The target is a STAS domain-containing protein.

Target sequence: MTAFELPAIIDLDAIDAIRDRLADALEEGSVTVSGAGVERVSTNGLLLLVSAAETARRNHFEFAIATPSAAMGAAIERLGLSAQFSGMMRQ

Starting nanobody, numbered sequentially along the chain: EVQLVESGGGLVQPGGSLTLSCAASGFTFSTYSLAWYRQAPGKKRELVAYIFRDGSTNYMKSVKGRFTISRDNAKNSVYLQMNSLRAEDTAVYYCAAENFNLGEQYWGQGTLVTVSS

Structure prediction before any mutation:
């Protein structure tokens, strides 16, 4: 089991660090991240999280977002990804 | 200087309880997530419990319902209440603090918990 908080700005630079952290974590088991502090997130950042959830499901692990920020929620809606994120938004 | 100092470890019988404490200094405590990890001899260090900045928590499956992590930002402290202890909980327990925005992670030196008849 692994848990961590997503950074405030999820842009191209942050995505590499998050991807590496998620790749390591998803080899070990279930992952929970908090999006409470996210102020801005790119499309590629959201797609990284969707990909992580898909990887967790294939491996029979759980991937969850404990607390999305308002900014993260708005980005998910604006990009039409609400269905993809609905199953991972819980504690 | 950053310090994380664990206390409260010791020898306890199966079914017993312990409270671990971790006092922090040298950084802005309220901006960090806190965690307890443990490492048993010959095993990898594993995350036991995590408490986010907003106070929400997450637990490894084998301790959920038995262990409770809490934080007190006014005292710069994080706690682990361990109930219904089992022999498999025997390990060195480490306090950790993390801030991903700053790329910073700090560790305590550990406190030994031994659960034995």
């Amino acid at each position: 089991m692994t848990a961590f908080e997503l950074p405030a700005i999820i842009d191209l630079d942050a995505i590499d660090a998050i991807r590496d952290r998620l790749a390591d974590a998803l080899e070990e088991g279930s992952v929970t991240v908090s999006g409470a502090g996210v102020e801005r997130v790119s499309t590629n950042g959201l797609l990284l999280l969707v990909s992580a959830a898909e990887t967790a499901r294939r491996n029979h692990f759980e991937f969850a977002i404990a607390t999305p920020s308002a900014a993260m929620g708005a980005a998910i809606e604006r990009l039409g990804l609400s269905a993809q994120f609905s199953g991972m938004m819980r504690q | 200087e950053v310090q994380l100092v664990e206390s409260g470890g010791g020898l306890v019988q199966p079914g017993g309880s312990l409270t671990l404490s971790c006092a922090a200094s040298g950084f802005t405590f309220s901006t960090y997530s806190l965690a307890w990890y443990r490492q048993a001899p010959g095993k990898k260090r594993e995350l036991v419990a995590y408490i986010f900045r907003d106070g929400s928590t997450n637990y490894m499956k084998s301790v959920k319902g038995r262990f409770t992590i809490s934080r007190d930002n006014a005292k710069n402290s994080v706690y682990l209440q361990m109930n219904s202890l089992r022999a498999e909980d025997t390990a060195v327990y480490y306090c950790a603090a993390e801030n991903f925005n700053l790329g910073e992670q700090y560790w305590g030196q550990g406190t030994l918990v031994t659960v034995s008849s």

All structures and outcomes described here are computational predictions, and none has been tested experimentally.

In round 1, owing to the change of binder Phe100 to Trp, the complex is predicted to strengthen greatly. In CDR3, Phe100 rests against target Phe4, Pro7, Ala17 and Ile18. Trp keeps all four partners and also reaches target Arg21, although neighbouring binder Asn101 loses its contact with target Pro7. The larger indole probably covers this mostly nonpolar patch more completely. The variant becomes the incumbent, the design on which subsequent changes are made.

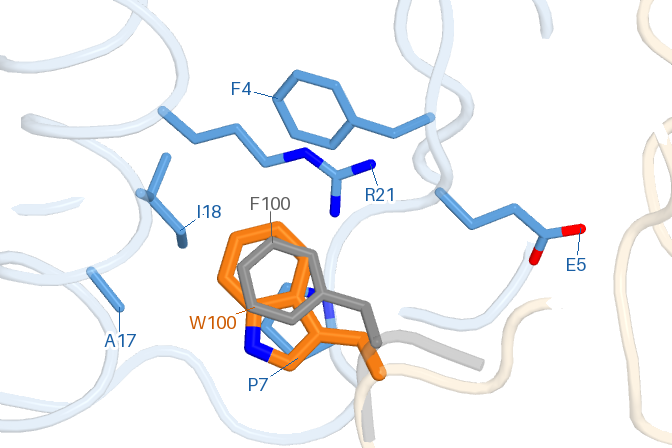
Binder Phe100 to Trp, with the old side chain in gray, the new one in orange, and target residues including Phe4, Pro7, Ile18 and Arg21 in blue. Dashes in these pictures mark polar contacts in a single prediction; some don't hold up in repeat predictions, and the text doesn't count them.

In round 2, a binder carrying Ser33 to Val, Phe52 to Thr and Asn58 to Leu falls far short of the incumbent in predicted binding. In the incumbent, CDR1 Ser33 grazes target Glu5. In CDR2, Phe52 lies across target Phe4, Glu5, Thr32, Val33 and Ser34, and Asn58 hydrogen bonds to target Thr32. The variant cannot be placed reliably and is discarded. Loss of the aromatic ring is a plausible cause, but the three effects cannot be separated.

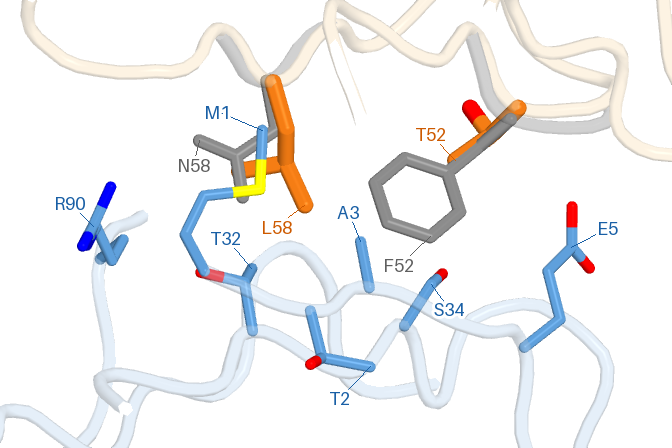
Binder Phe52 to Thr and Asn58 to Leu, overlaid on the earlier pose, near target Glu5, Thr32 and Ser34.

Relative to the incumbent, Ser33 to Asp in round 3 makes the nanobody a far poorer predicted binder. Ser33 makes only light contact with target Glu5, but Asp would bring a second carboxylate close to that acidic side chain. Repulsion is a reasonable inference, though no dependable bound structure emerges to show it. Ser33 stays.

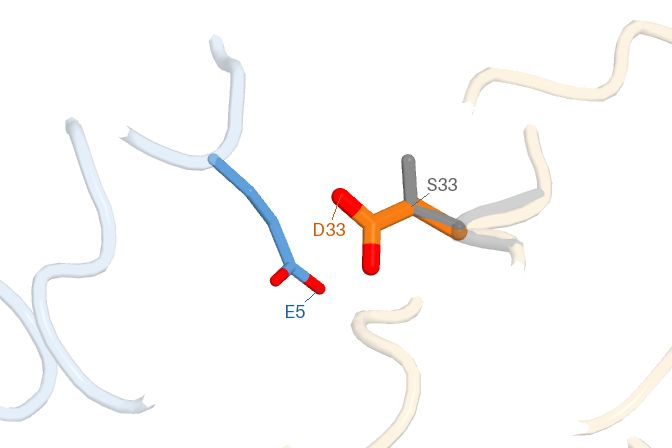
Binder Ser33 to Asp, overlaid on the earlier pose, beside target Glu5.

In round 4, the model indicates that changing binder Arg53 to Gln greatly weakens the interface. This CDR2 arginine lies against target Glu5 and holds it through both a salt bridge and a backbone hydrogen bond. Neutral Gln cannot supply the charge pairing, which may be why the variant's position on the target becomes uncertain. The incumbent stands.

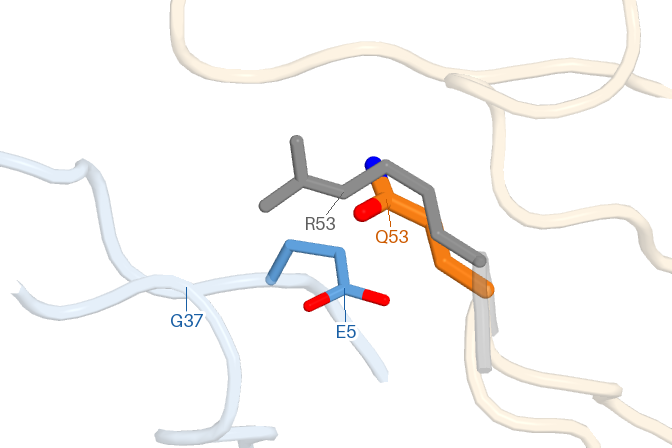
Binder Arg53 to Gln, with target Glu5 and Gly37.

If binder Arg53 is instead changed to Lys, as in round 5, binding is expected to drop sharply. Lys preserves the positive charge facing target Glu5, yet no well-defined complex results. Charge alone therefore seems insufficient, and the reach and hydrogen-bonding geometry of the guanidinium group may matter too. Arg53 is retained.

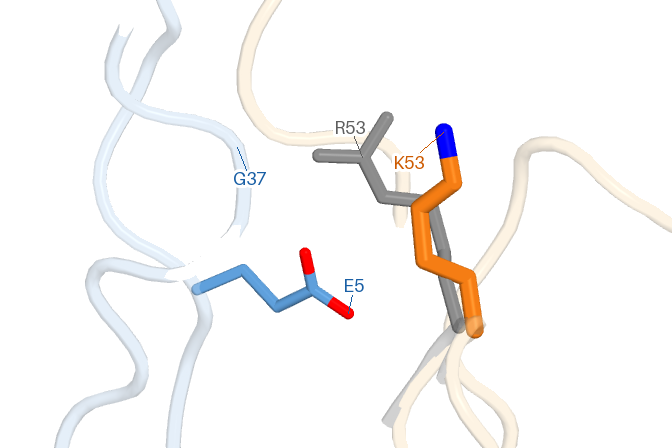
Binder Arg53 to Lys, overlaid on the earlier pose, with target Glu5 and Gly37.

With binder Ser33 changed to Ala in round 6, the predicted complex weakens severely. Ala removes only the hydroxyl near target Glu5, adding neither bulk nor charge, but the binding mode becomes unreliable. The serine's light contact hardly explains so large a loss, although the result suggests a polar role for the hydroxyl. The change is dropped.

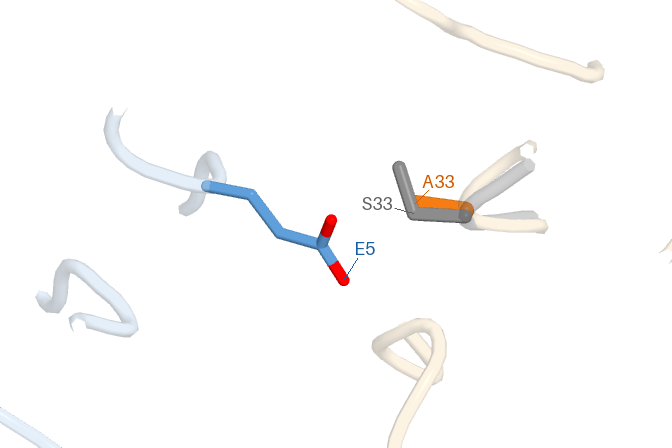
Binder Ser33 to Ala, next to target Glu5.

In round 7, the binder carrying Asn101 to Gly is predicted to underperform the incumbent by a wide margin. Asn101, in CDR3, hydrogen bonds to the backbone of target Ala8. Gly has no side chain to offer and may also loosen the loop that presents binder Trp100. The variant has no trustworthy placement and is set aside.

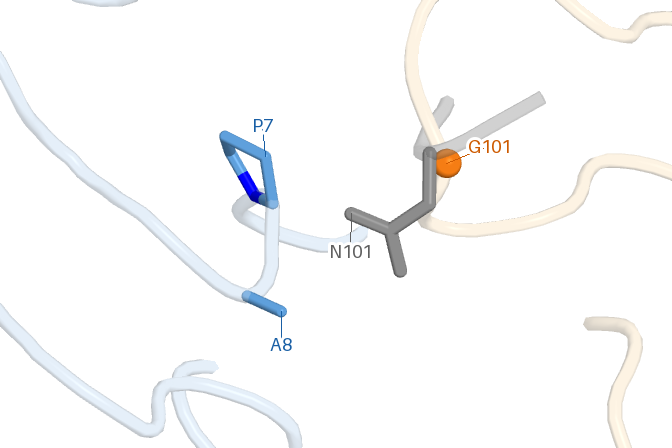
Binder Asn101 to Gly, with target Pro7 and Ala8.

Compared with the incumbent, Ser56 to Asn, Asn58 to Ala and Gln105 to Lys in round 8 make the nanobody a far better predicted binder. In CDR2, Ser56 only brushes target Thr67, whereas the longer Asn forms a hydrogen bond to it. Binder Ala58 still sits against target Thr32 but gives up the hydrogen bond there. In CDR3, Gln105 has no steady partner, and Lys brings a like charge near target Arg21, which would ordinarily be unfavorable. The new hydrogen bond may outweigh these apparent costs, but no single change can be credited. All three enter the new incumbent.

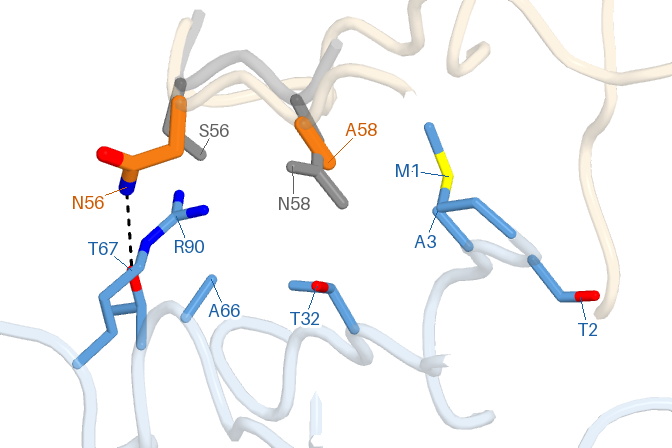
Binder Ser56 to Asn and Asn58 to Ala, near target Thr32, Thr67 and Arg90.

According to the model, changing binder Phe52 to Ser in round 9 greatly weakens the interface. The ring spans target strand residues Phe4, Glu5 and Thr32 to Ser34. A small polar side chain would probably leave that surface uncovered, and the variant finds no convincing orientation. Phe52 stays.

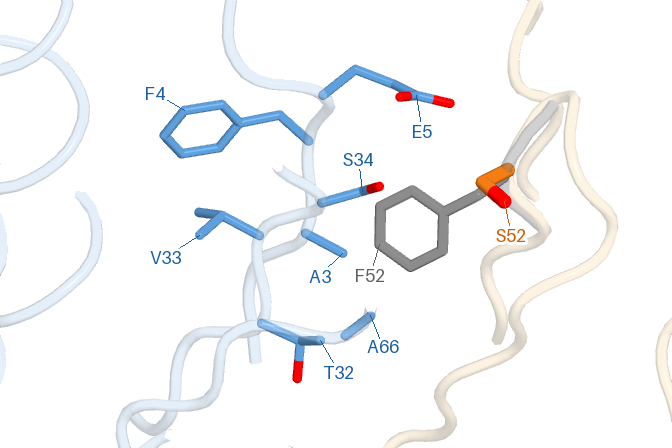
Binder Phe52 to Ser, overlaid on the earlier pose, with target Phe4, Glu5 and Thr32 to Ser34.

If Tyr50 to Arg is applied to the binder, as in round 10, predicted binding stays roughly flat. In CDR2, Tyr50 leans on target Ala3 and Phe4. Arg keeps the Ala3 contact and hydrogen bonds to that residue's backbone, but leaves Phe4 and approaches the like charge of target Arg21. Elsewhere, binder Ser33 settles against target Glu5, while binder Phe52 loses target Val33. Gains and losses appear to cancel, and the incumbent keeps Tyr50.

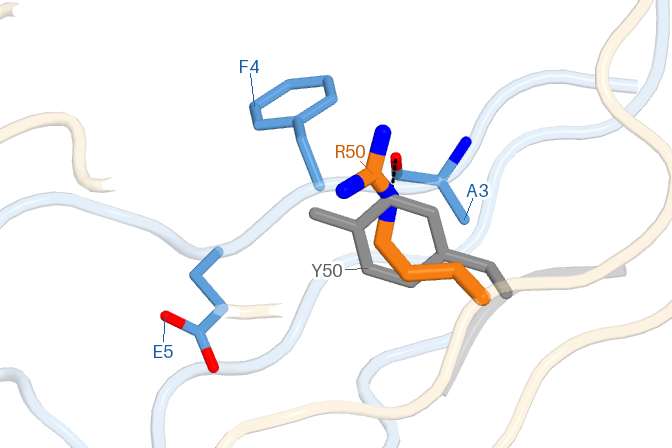
Binder Tyr50 to Arg, with target Ala3, Phe4 and Glu5.

In round 11, owing to the change of binder Phe52 to Leu, the computed complex becomes much weaker. Leu is hydrophobic, yet it yields no reliable arrangement over the target strands that carry Phe4 and Thr32. Together with the Ser result, this suggests that the site needs the broad, flat face of a ring. The incumbent is unchanged.

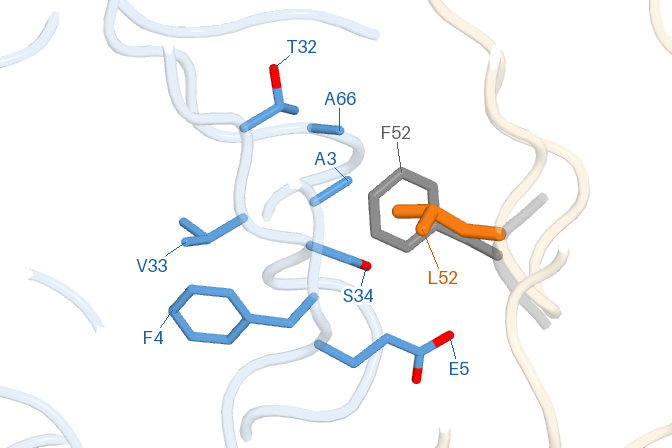
Binder Phe52 to Leu, facing target Phe4, Glu5 and Thr32 to Ser34.

The round 12 binder, carrying Ser33 to Ala, Ala58 to Lys and Trp100 to Phe, trails far behind the incumbent in predicted binding. In this incumbent, Ser33 hydrogen bonds to target Glu5, which Ala only grazes. Binder Lys58 adds contact with target Met1 and a hydrogen bond to target Thr32, and binder Phe100 touches the same residues as Trp. Binder Asn101 gains target Pro7, but binder Leu47 and Phe52 lose target Ala3 and Val33, respectively, and binder Thr57 loses its backbone hydrogen bond to target Arg90. These scattered losses seem to outweigh the gains, and none of the changes is kept.

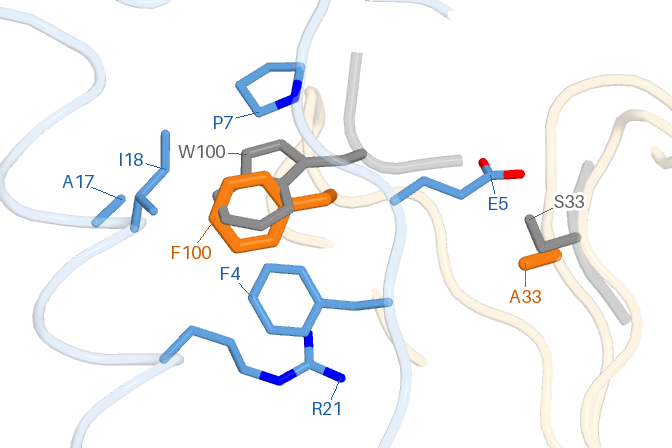
Binder Trp100 to Phe and Ser33 to Ala, with target Phe4, Glu5, Pro7 and Arg21.

Relative to the incumbent, Ser33 to Ala, Trp100 to Phe and Lys105 to Gln in round 13 give a far poorer predicted binder. The hydrogen bond to target Glu5 is again lost, and binder Phe100 does not reach target Ala17, although binder Asn101 picks up target Pro7. Gln removes the like charge near target Arg21 without making a lasting contact. Any relief this brings is evidently too small to compensate, and the incumbent remains.

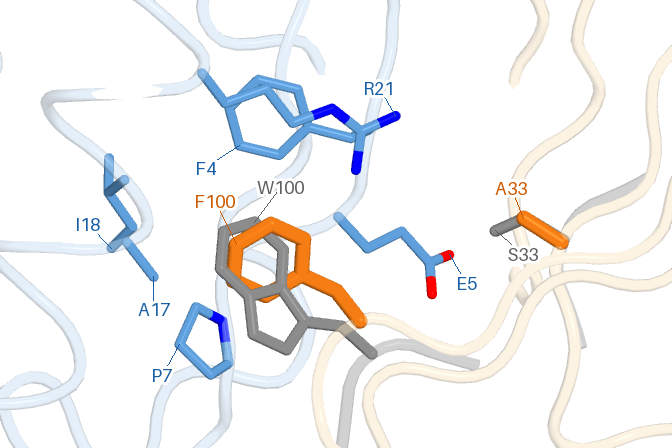
Binder Trp100 to Phe and Ser33 to Ala, near target Glu5, Ala17, Ile18 and Arg21.

In round 14, the model suggests that changing binder Asn101 to Tyr leaves the interface about as strong as before. The hydrogen bond to the backbone of target Ala8 gives way to ring contacts with target Pro7, Ala14 and Ala17. Meanwhile, binder Trp100 loses target Pro7, binder Leu47 loses target Ala3, and binder Lys105 is no longer near target Arg21. The new packing appears to make up for what is lost, with no net gain, so Asn101 is kept.

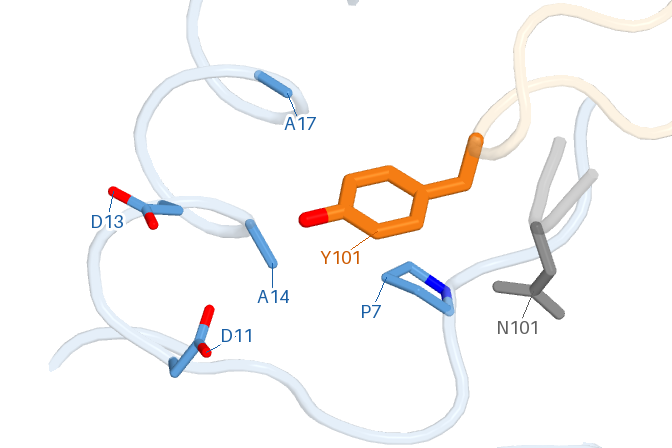
Binder Asn101 to Tyr, with the old binder overlaid on the new pose, near target Pro7, Ala14 and Ala17.

If binder Asn101 is changed to Val, as in round 15, binding is predicted to fall steeply. Val also forfeits the bond to target Ala8, but touches only target Pro7 in return. Binder Trp100 loses target Phe4 and binder Leu47 loses target Ala3, although binder Asn56 gains a hydrogen bond to the backbone of target Ala66. Val is probably too short to compensate as Tyr does, and it is not adopted.

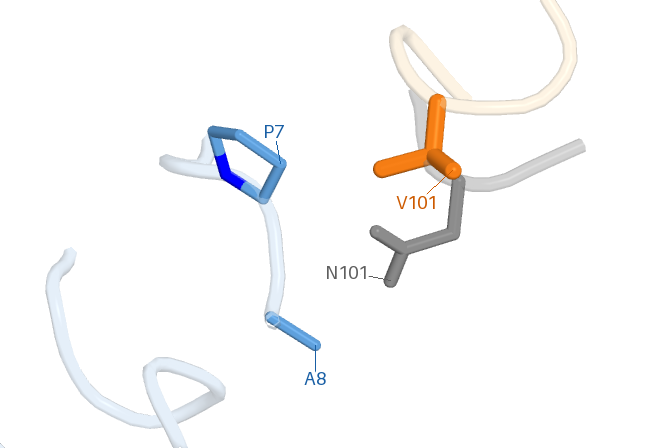
Binder Asn101 to Val, beside target Pro7 and Ala8.

With binder Asn56 changed to Trp in round 16, the modelled complex weakens. The hydrogen bond to target Thr67 is replaced by packing against target Thr32, Ala66 and Arg90. Binder Thr57 loses its backbone bond to that arginine, and binder Ala58 parts from target Thr32. The bulky ring seems to gain contacts at its neighbours' expense, and Asn56 stays.

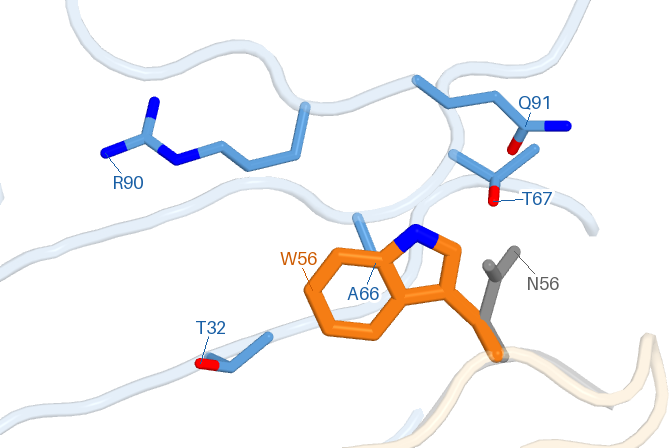
Binder Asn56 to Trp, with target Thr32, Ala66, Thr67 and Arg90.

In round 17, a binder carrying Phe52 to Tyr, Asp54 to Glu and Glu98 to Met is expected to bind far less well than the incumbent. Tyr adds a hydroxyl to the ring covering the target strands, Glu lengthens a CDR2 side chain that hydrogen bonds to target Thr67, and Met removes the CDR3 salt bridge to target Arg21. Any of these could account for the lack of a credible bound structure. The variant is dropped.

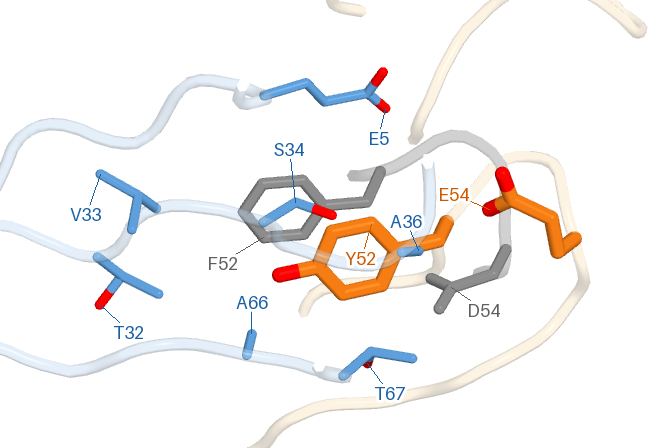
Binder Phe52 to Tyr and Asp54 to Glu, near target Glu5, Thr32, Ser34 and Thr67.

Against the incumbent, Tyr50 to Leu, Asn56 to Arg and Thr57 to Val in round 18 make the nanobody a much poorer predicted binder. These CDR2 positions provide, in order, ring contact with target Ala3 and Phe4, a hydrogen bond to target Thr67, and a backbone hydrogen bond to target Arg90. The variant's placement is too uncertain to reveal which change is responsible, and none is carried forward.

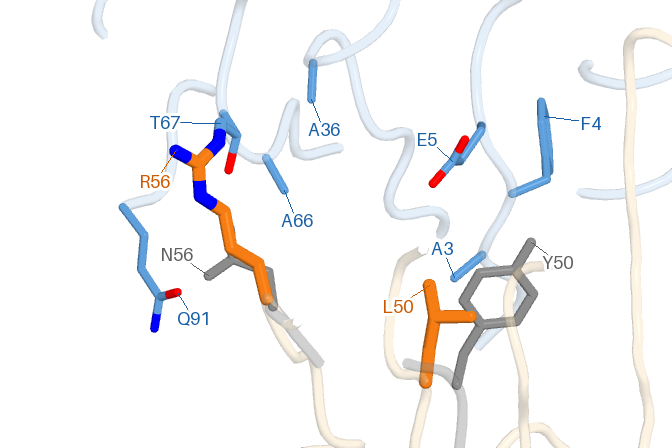
Binder Asn56 to Arg and Tyr50 to Leu, with target Ala3, Phe4, Ala66 and Thr67.

In round 19, the model finds that changing binder Trp100 to Phe alone weakens the interface. Phe keeps target Pro7, Ala17 and Ile18 but loses target Phe4 and Arg21, consistent with poorer coverage by the smaller ring. The decline is milder than in rounds 12 and 13, suggesting that other changes there, most plausibly the shared Ser33 to Ala, add to the loss. Trp100 is retained.

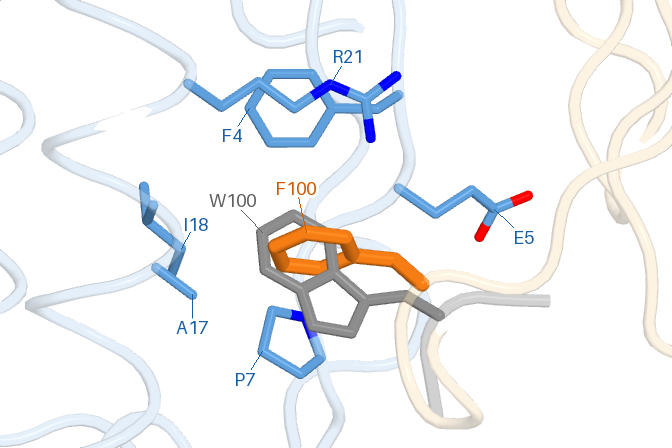
Binder Trp100 to Phe, with target Phe4, Pro7, Ala17, Ile18 and Arg21.

The best predicted binder in the series is the round 8 design, which combines Ser56 to Asn, Asn58 to Ala, Phe100 to Trp and Gln105 to Lys. It ranks far above the starting nanobody, and its interface is modelled with confidence.

Final sequence: EVQLVESGGGLVQPGGSLTLSCAASGFTFSTYSLAWYRQAPGKKRELVAYIFRDGNTAYMKSVKGRFTISRDNAKNSVYLQMNSLRAEDTAVYYCAAENWNLGEKYWGQGTLVTVSS

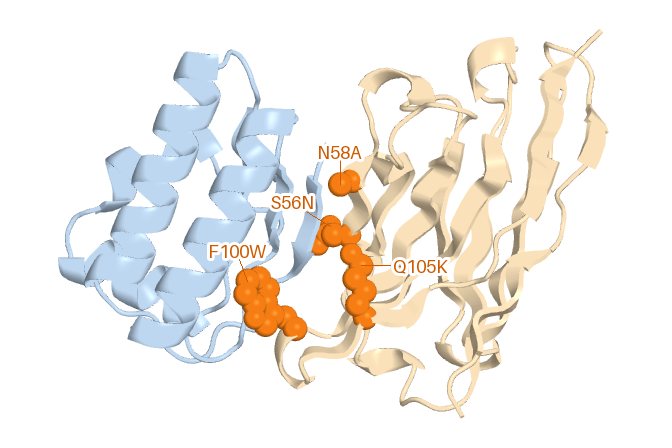
The whole final complex, with the target in pale blue, the binder in pale orange, and side chains that differ from the start as orange spheres.

Against this target, the predictions favor two aromatic anchors on the binder: Phe52 across the target strands, and Trp100 on the patch formed by target Phe4, Pro7, Ala17, Ile18 and Arg21. They also favor binder Arg53 and Ser33 around target Glu5, where even the conservative replacements Lys and Ala, respectively, are costly. Binder position 101 appears to need either a hydrogen bond to the target backbone, as with Asn, or extensive packing, as with Tyr.

Binder Asn56, Ala58 and Lys105 are favored as a set, and position 50 accepts Tyr or Arg. The best design also pairs binder Asp54 with target Thr67 and binder Glu98 with target Arg21, though neither is tested alone. On the binder, the predictions argue against an acid at position 33, a small or aliphatic residue at 52, Trp at 56, a smaller ring at 100, and Gly or Val at 101.